The target was a rhodanese-like domain-containing protein from Lachnospiraceae, possibly a single domain of it.

Target sequence (residues cited without a prefix): MRFETISANELDFYINNNNYLIVDLREEEDYVKSHITGAIYMDYDLIESNSIELPSNKIIILYCDRGGLSLMAAKKMSVMGYRTISVVGGFNSYHGKNLT

Starting antibody Fv (heavy chain H: and light chain L:, each numbered sequentially): VH: DVQLQESGPSLVKPSQTLSLTCSVTGDSVTRGLWSWIRKFPGNRLEYMGYVRSGGETYYNPSLKSRISITRDTSKNQYYLDLNSVTTEDTATYYCANSGKGYWGQGTLVTVSA VL: DIVLTQSPATLSVTPGNSVSLSCRASQSIDDFLHWYQQKSHESPRLLIKYASTRVSGIPSRFSGSGSGTDFTLSINSVETEDFGMYFCQQLDDEPFTFGGGTKLEIK

In silico complex, binder last:
Amino acid sequence: MRFETISANELDFYINNNNYLIVDLREEEDYVKSHITGAIYMDYDLIESNSIELPSNKIIILYCDRGGLSLMAAKKMSVMGYRTISVVGGFNSYHGKNLT
Amino acid sequence: DVQLQESGPSLVKPSQTLSLTCSVTGDSVTRGLWSWIRKFPGNRLEYMGYVRSGGETYYNPSLKSRISITRDTSKNQYYLDLNSVTTEDTATYYCANSGKGYWGQGTLVTVSA
Amino acid sequence: DIVLTQSPATLSVTPGNSVSLSCRASQSIDDFLHWYQQKSHESPRLLIKYASTRVSGIPSRFSGSGSGTDFTLSINSVETEDFGMYFCQQLDDEPFTFGGGTKLEIK
Repeated sequence: MRFETISANELDFYINNNNYLIVDLREEEDYVKSHITGAIYMDYDLIESNSIELPSNKIIILYCDRGGLSLMAAKKMSVMGYRTISVVGGFNSYHGKNLT
Repeated sequence: DVQLQESGPSLVKPSQTLSLTCSVTGDSVTRGLWSWIRKFPGNRLEYMGYVRSGGETYYNPSLKSRISITRDTSKNQYYLDLNSVTTEDTATYYCANSGKGYWGQGTLVTVSA
Repeated sequence: DIVLTQSPATLSVTPGNSVSLSCRASQSIDDFLHWYQQKSHESPRLLIKYASTRVSGIPSRFSGSGSGTDFTLSINSVETEDFGMYFCQQLDDEPFTFGGGTKLEIK
């Protein structure tokens, strides 16, 4: 499988791990209000335009609101050569305390 | 501009290992999806496998573990080894970046006694 | 393996006319389909990525459409340099298989 999925319950295992980069694909205003600790914002349209400049030495964990957009993103980014993980259920299913 | 160039022998004897090099300029083999693809007589294309970011590989099961794809990031090259070749492995071999759709010019390899 | 069936195998056309080439997948591949042109003695050239996105530098007479299982490459007003082989490739699941090709030739 060229990409993977995890549940939102598993996200806390990846926070503060330098081998992973967490990417928030929601709207920028939602990201600014609250996001997973350590996540960076990325506009989904960068994937469609093939304009992504993310570290190639990290595994990219992607989330959106509910997981649909991030699944498509993980699949497309894997074709670009990234190792990717999509969060099933997205931000809406995250109930942990690692929020900024 | 990205350029890919295949190099290696054009003639290989049955049972030997076919070894090819892809030299890449204009992009880094440390990122992207770096593939080997071959075209048989009769215009049939076969996807052989890739190496991608982090060094992870994929090999087409049709090649029955005969295939190995490796890379040397200091030389910006990646490689194909195909073991135990037969005349059925005669094809034009291409290296390609499958995500961006860039291909090398291809190199014909003939497997013959 | 996902099988891509291209039709017709050969398409004869007079320059100036328009054509459509078909690629059908054995299962849904969403929009994960690329179209390539390969002229004699050349490497494949990417025309369309993700079913409908024309690659920079490709003439506007080339367009792609479709999603799921049925895909079409359209060439509006074929020019003499367009003759050659056309391949579709799916990138939904490994191995990233190719169609058998359509030969576009002068009528």

Structures and outcomes alike were computed by a predictive model, not measured in an assay.

The first variant, L:Phe96→Tyr in CDR-L3, was about as likely to bind, by the model, as its parent, the starting design. The phenylalanine had rested against target Arg2, whereas the tyrosine kept no consistent contact with the target. The added hydroxyl brought no evident benefit, and phenylalanine stayed.

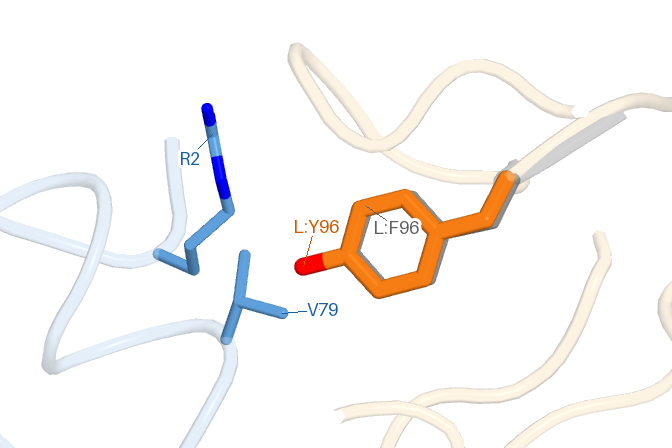
L:Phe96→Tyr is shown with target Arg2 and Val79, the old side chain in gray, the new one in orange and the target's residues in blue. Dashes in these pictures mark polar contacts in a single prediction; the text follows the consensus of the predictions, so the two can differ.

H:Leu33→Phe, in CDR-H1, made binding far less likely in the model's estimate. The leucine had packed against target Val79 and Gly81, where a helix gives way to a loop. With phenylalanine, the model could not place the antibody reliably, so there were no new contacts to inspect. A rigid ring may have been too bulky so close to the target's backbone.

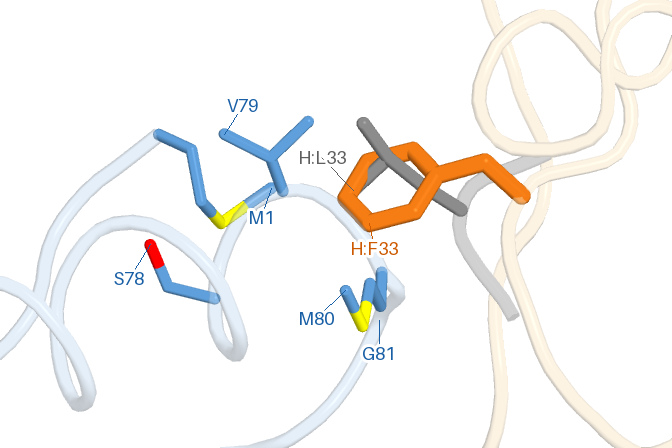
H:Leu33→Phe is shown with target Met1, Ser78, Val79, Met80 and Gly81.

With H:Leu33→Tyr, the antibody was also predicted to be far less likely to bind than the parent. Again the leucine's fit against Val79 and Gly81 gave way to an uncertain complex. Since the two aromatics fared alike, their shared size and shape seemed a likelier cause than the hydroxyl. Leucine was retained.

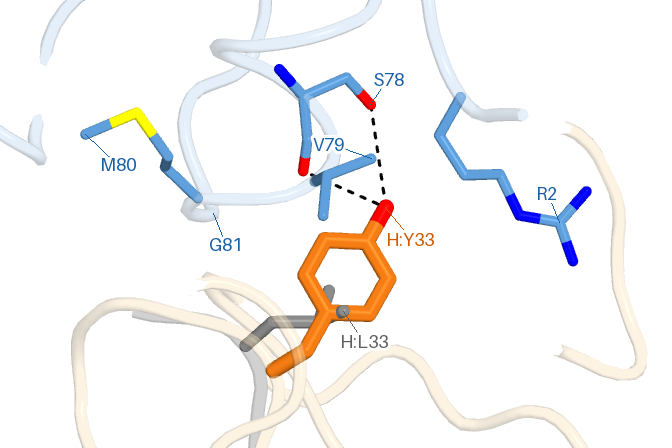
H:Leu33→Tyr appears with target Arg2 and the stretch from Ser78 to Gly81.

The replacement H:Gly54→Asp, in CDR-H2, gave a variant that was more likely to bind, by the model. Glycine had only grazed target Ser56, while aspartate lay against target Arg83 and formed a salt bridge with it. Pairing a carboxylate with this positive loop residue plausibly accounted for the gain, although the wider interface also shifted. L:Lys49, L:Tyr50 and L:Thr53 picked up contacts with target Glu48, while the losses included the salt bridge from L:Asp30 to Lys75 and a hydrogen bond from H:Arg52 to the Tyr82 backbone. This variant became the parent.

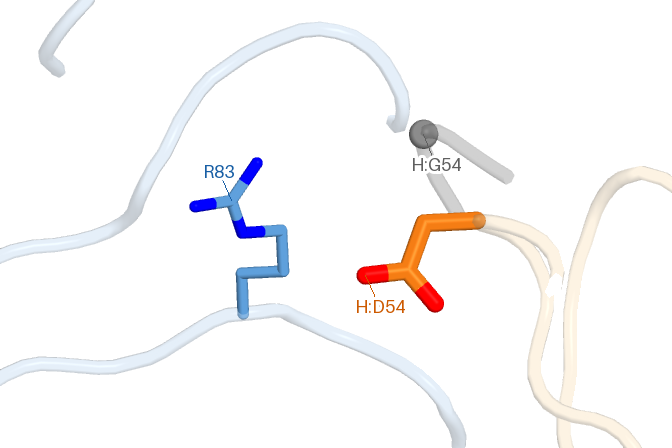
H:Gly54→Asp is shown with target Arg83.

H:Ser98→Ile, in CDR-H3, raised the modelled likelihood of binding. The small, polar serine had scarcely reached target Val79, but isoleucine packed against it. H:Lys100 also gained contact with target Met80, while L:Lys49 lost its packing against Glu48. A branched hydrocarbon probably suited this position because it could cover more of the nonpolar valine. The isoleucine was carried forward alongside H:Asp54.

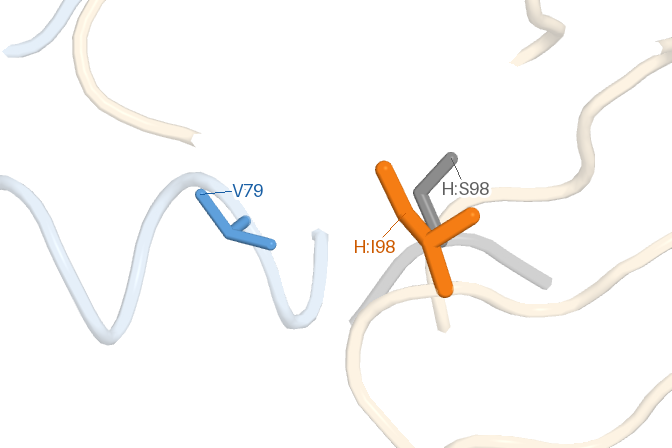
H:Ser98→Ile is drawn beside target Val79.

Next came H:Gly32→Leu in CDR-H1, which the model judged less likely to bind. Like the glycine, the leucine only skimmed target Met80 and Gly81, so its extra carbons added no real packing. Neighboring H:Leu33 gained a backbone-to-backbone hydrogen bond with Met80, and H:Lys100 lost its contact with that residue. Glycine may have allowed a loop conformation that leucine disfavored, and it remained in the parent.

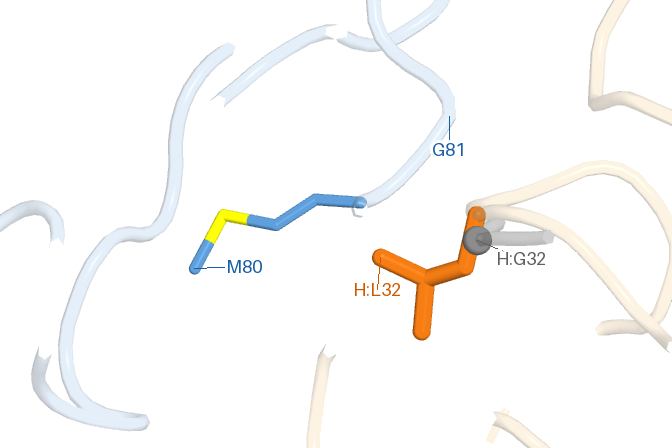
H:Gly32→Leu is shown with target Met80 and Gly81.

H:Gly99→Ala, in CDR-H3, left the predicted chance of binding about where it was. Glycine had made only glancing contact with target Asn50, Val79 and Met80, whereas alanine settled against the latter two. At the same time H:Lys100 came away from Met80, so one contact may simply have been traded for another. The parent did not change.

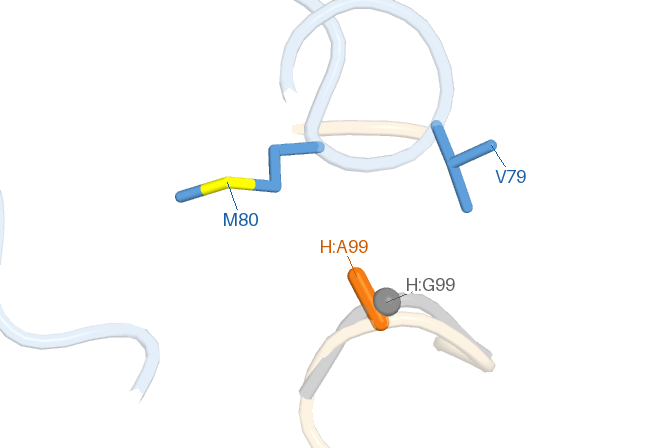
H:Gly99→Ala appears with target Val79 and Met80.

The variant carrying L:Thr53→Arg, in CDR-L2, was neither more nor less likely to bind, by the model. Threonine had hydrogen-bonded to target Glu48, and arginine packed against the same residue and formed a salt bridge. The cost of ordering a long side chain and drawing charges out of water may have canceled the attraction. Threonine was kept.

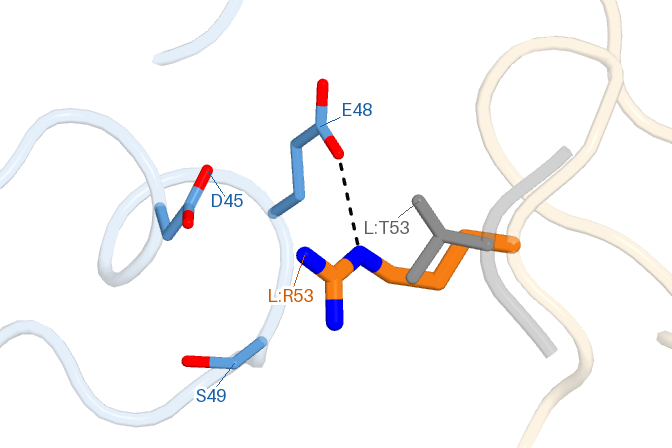
L:Thr53→Arg is shown with target Asp45, Glu48 and Ser49.

Two replacements were then made together, H:Thr57→Ile in CDR-H2 and H:Gly99→Ala in CDR-H3, and the model found the result more likely to bind. Alanine again turned glycine's faint contacts with Val79 and Met80 into packing, while neither residue at H:57 engaged the target consistently. H:Arg52 gained packing against target Arg2 and hydrogen bonds to the backbones of Arg2 and Ser78, and it no longer sat near the like charge of Arg83. Contacts from H:Lys100 to Met80 and from L:Leu91 to Val79 were lost.

Because alanine alone had made no difference to the same parent, H:Ile57 appeared to matter, perhaps by adjusting the loop that carried H:Arg52. Whether it needed the alanine was not tested. Both replacements passed into the new parent.

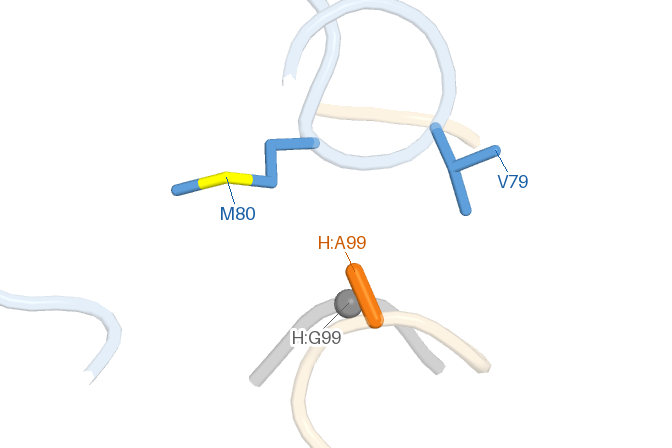
H:Gly99→Ala, one of the two replacements, is shown with target Val79 and Met80.

By the model, H:Leu33→Gln made the antibody less likely to bind. Glutamine still lay against target Val79, as leucine had, while H:Arg52 exchanged its hydrogen bond to the Arg2 backbone for one to the Gly81 backbone. A polar amide was probably a poorer partner for valine. Taken with the aromatic variants, this suggested a need for both moderate size and nonpolar character, and leucine stayed.

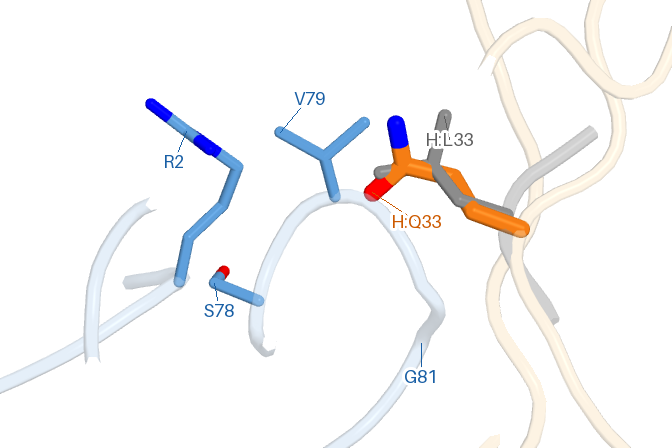
H:Leu33→Gln is drawn with target Arg2, Ser78, Val79 and Gly81.

After H:Tyr50→Ser, in CDR-H2, binding was predicted to be far less likely. Tyrosine had only brushed target Arg2, and serine made no lasting contact. However, Arg2 also lost its backbone hydrogen bond from H:Arg52 and its packing with L:Phe96, and new contacts from H:Lys100 to Asn50 and L:Asp30 to Met72 did not compensate. The ring may have braced the residues around Arg2, a role that its own slight contact would not reveal. The parent kept its tyrosine.

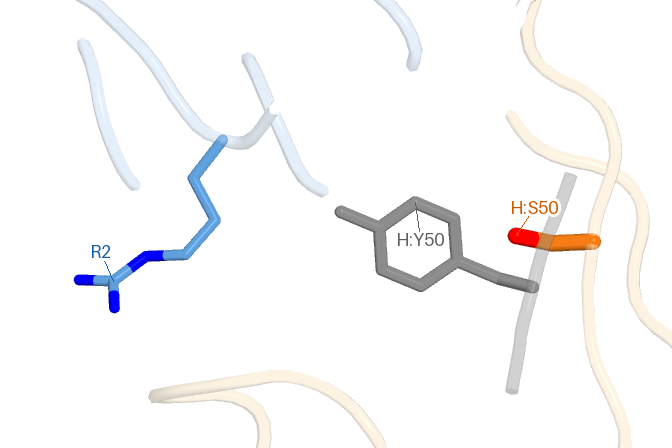
H:Tyr50→Ser is shown with target Arg2.

H:Lys100→Arg, in CDR-H3, had no appreciable effect on the modelled likelihood of binding. Both side chains only just reached target Asn50, and no other contacts changed. Exchanging one long, positive residue for another at the margin of the interface apparently mattered little, and lysine remained.

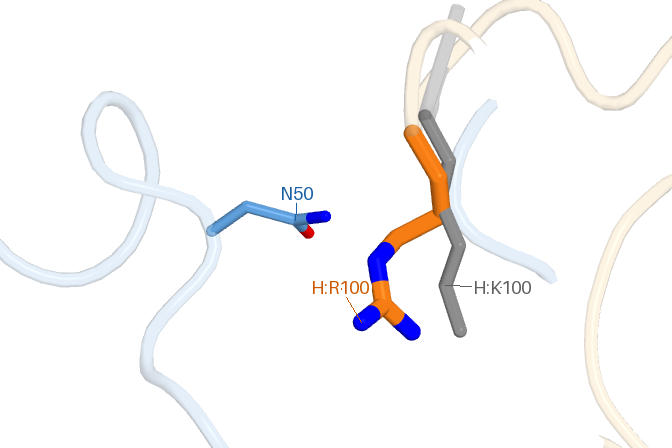
H:Lys100→Arg appears beside target Asn50.

The model rated L:Thr53→Asn about as likely to bind as the parent. In this parent the threonine made only marginal contact with target Glu48, and asparagine did the same. L:Lys49 lost a hydrogen bond to the Glu48 backbone, while H:Tyr50 gained packing against Arg2. Together with the arginine variant, this suggested that L:53 tolerated quite different polar residues. The replacement was not adopted.

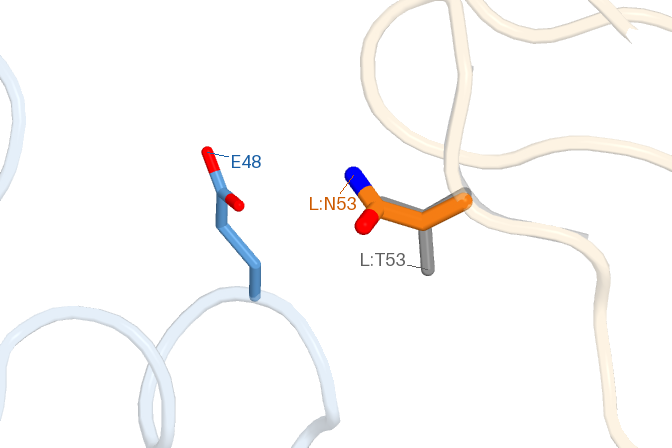
L:Thr53→Asn is shown with target Glu48.

H:Ala99→Arg yielded a variant far less likely to bind, according to the model. Alanine had fitted against target Val79 and Met80, but with arginine no dependable arrangement of the complex emerged. Since both glycine and alanine had been accommodated, the likely difficulty was forcing a long, charged side chain into a small space facing nonpolar residues. Alanine was retained.

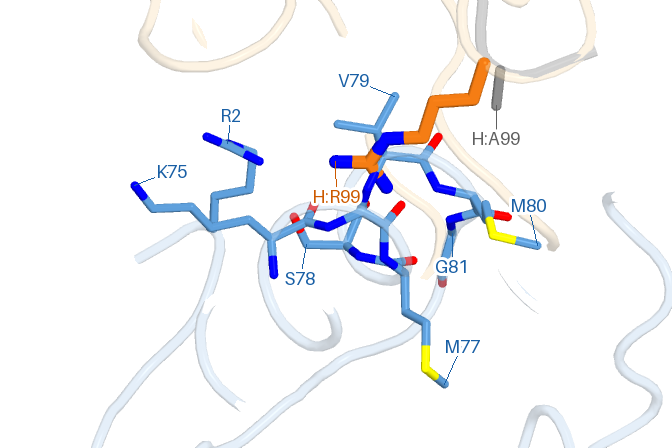
H:Ala99→Arg is laid onto the parent's pose, with target Arg2 and the stretch from Lys75 to Gly81.

Combining H:Gly32→Leu with H:Asp54→Gly made predicted binding far less likely. Leucine, like glycine before it, hardly met target Met80 and Gly81. The aspartate had only light contact with Arg83 in this parent, and glycine there had no stable contact at all. H:Arg52 lost its hydrogen bonds to the Arg2 and Ser78 backbones, and the backbone of L:Asp92 lost its bond to Arg2. Gains elsewhere, including the backbone bond between H:Leu33 and Met80, did not offset this. Earlier variants had favored H:Gly32 and H:Asp54 separately, so both replacements may have contributed, and neither was kept.

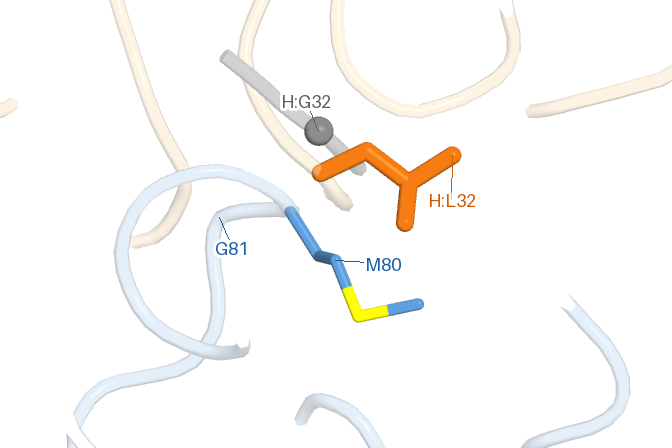
H:Gly32→Leu, one of the two replacements, is drawn with target Met80 and Gly81.

With H:Asp54→Trp, the model considered the antibody less likely to bind. Where aspartate had lightly touched Arg83, tryptophan spread across target Asn57, Lys58, Ile59 and Arg83, and H:Arg52 lost its packing against Arg2. The broader contact was thus no advantage. A negative charge probably suited the neighborhood of Lys58 and Arg83 better than a large neutral ring, and aspartate stayed.

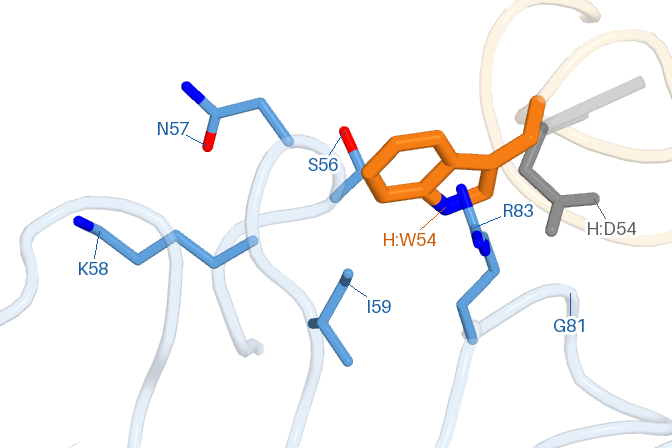
H:Asp54→Trp is shown with target Ser56, Asn57, Lys58, Ile59, Gly81 and Arg83.

The best design overall carried H:Gly54→Asp, H:Thr57→Ile, H:Ser98→Ile and H:Gly99→Ala, with the light chain unchanged. By the model, it was far more likely to bind than the starting antibody, and its interface was predicted with confidence.

Final sequence: VH: DVQLQESGPSLVKPSQTLSLTCSVTGDSVTRGLWSWIRKFPGNRLEYMGYVRSDGEIYYNPSLKSRISITRDTSKNQYYLDLNSVTTEDTATYYCANIAKGYWGQGTLVTVSA VL: DIVLTQSPATLSVTPGNSVSLSCRASQSIDDFLHWYQQKSHESPRLLIKYASTRVSGIPSRFSGSGSGTDFTLSINSVETEDFGMYFCQQLDDEPFTFGGGTKLEIK

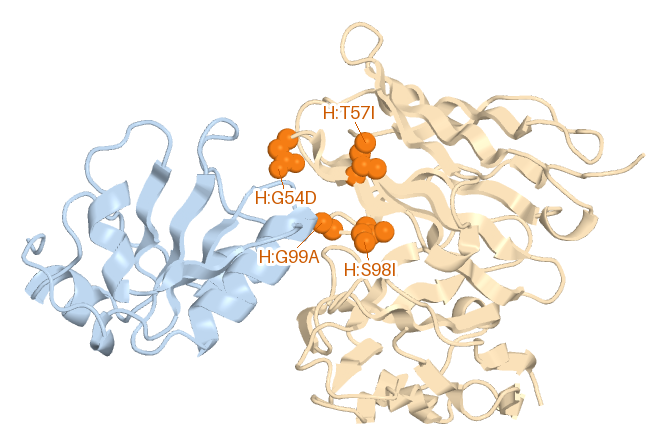
The whole final complex is shown with the target in pale blue, the binder in pale orange and the side chains that differ from the start as orange spheres.

Taken together, the predictions favored a binder that covered target Val79 and Met80 with aliphatic side chains of fitting size: leucine at H:33, isoleucine at H:98 and a small residue such as alanine at H:99. They also favored a network around target Arg2. There H:Arg52 hydrogen-bonded to the backbones of Arg2, Ser78 and Tyr82, while L:Asp92, L:Glu94 and L:Phe96 offered Arg2 a backbone hydrogen bond, a salt bridge and an aromatic surface, respectively. Tyrosine at H:50 and isoleucine at H:57, the latter tested only with H:Ala99, seemed to help indirectly, and aspartate was preferred at H:54, near Arg83.

Along the target's helix, the modelled light chain paired L:Asp31 with Lys76 and L:Asp92 with Lys75, and laid the rings of L:Phe32 and L:Tyr50 against the same region, although these positions were never varied. L:53 and H:100 accepted the polar alternatives tried without benefit. The predictions disfavored aromatics or glutamine at H:33, arginine at H:99, leucine at H:32, serine at H:50, and glycine or tryptophan in place of the acid at H:54.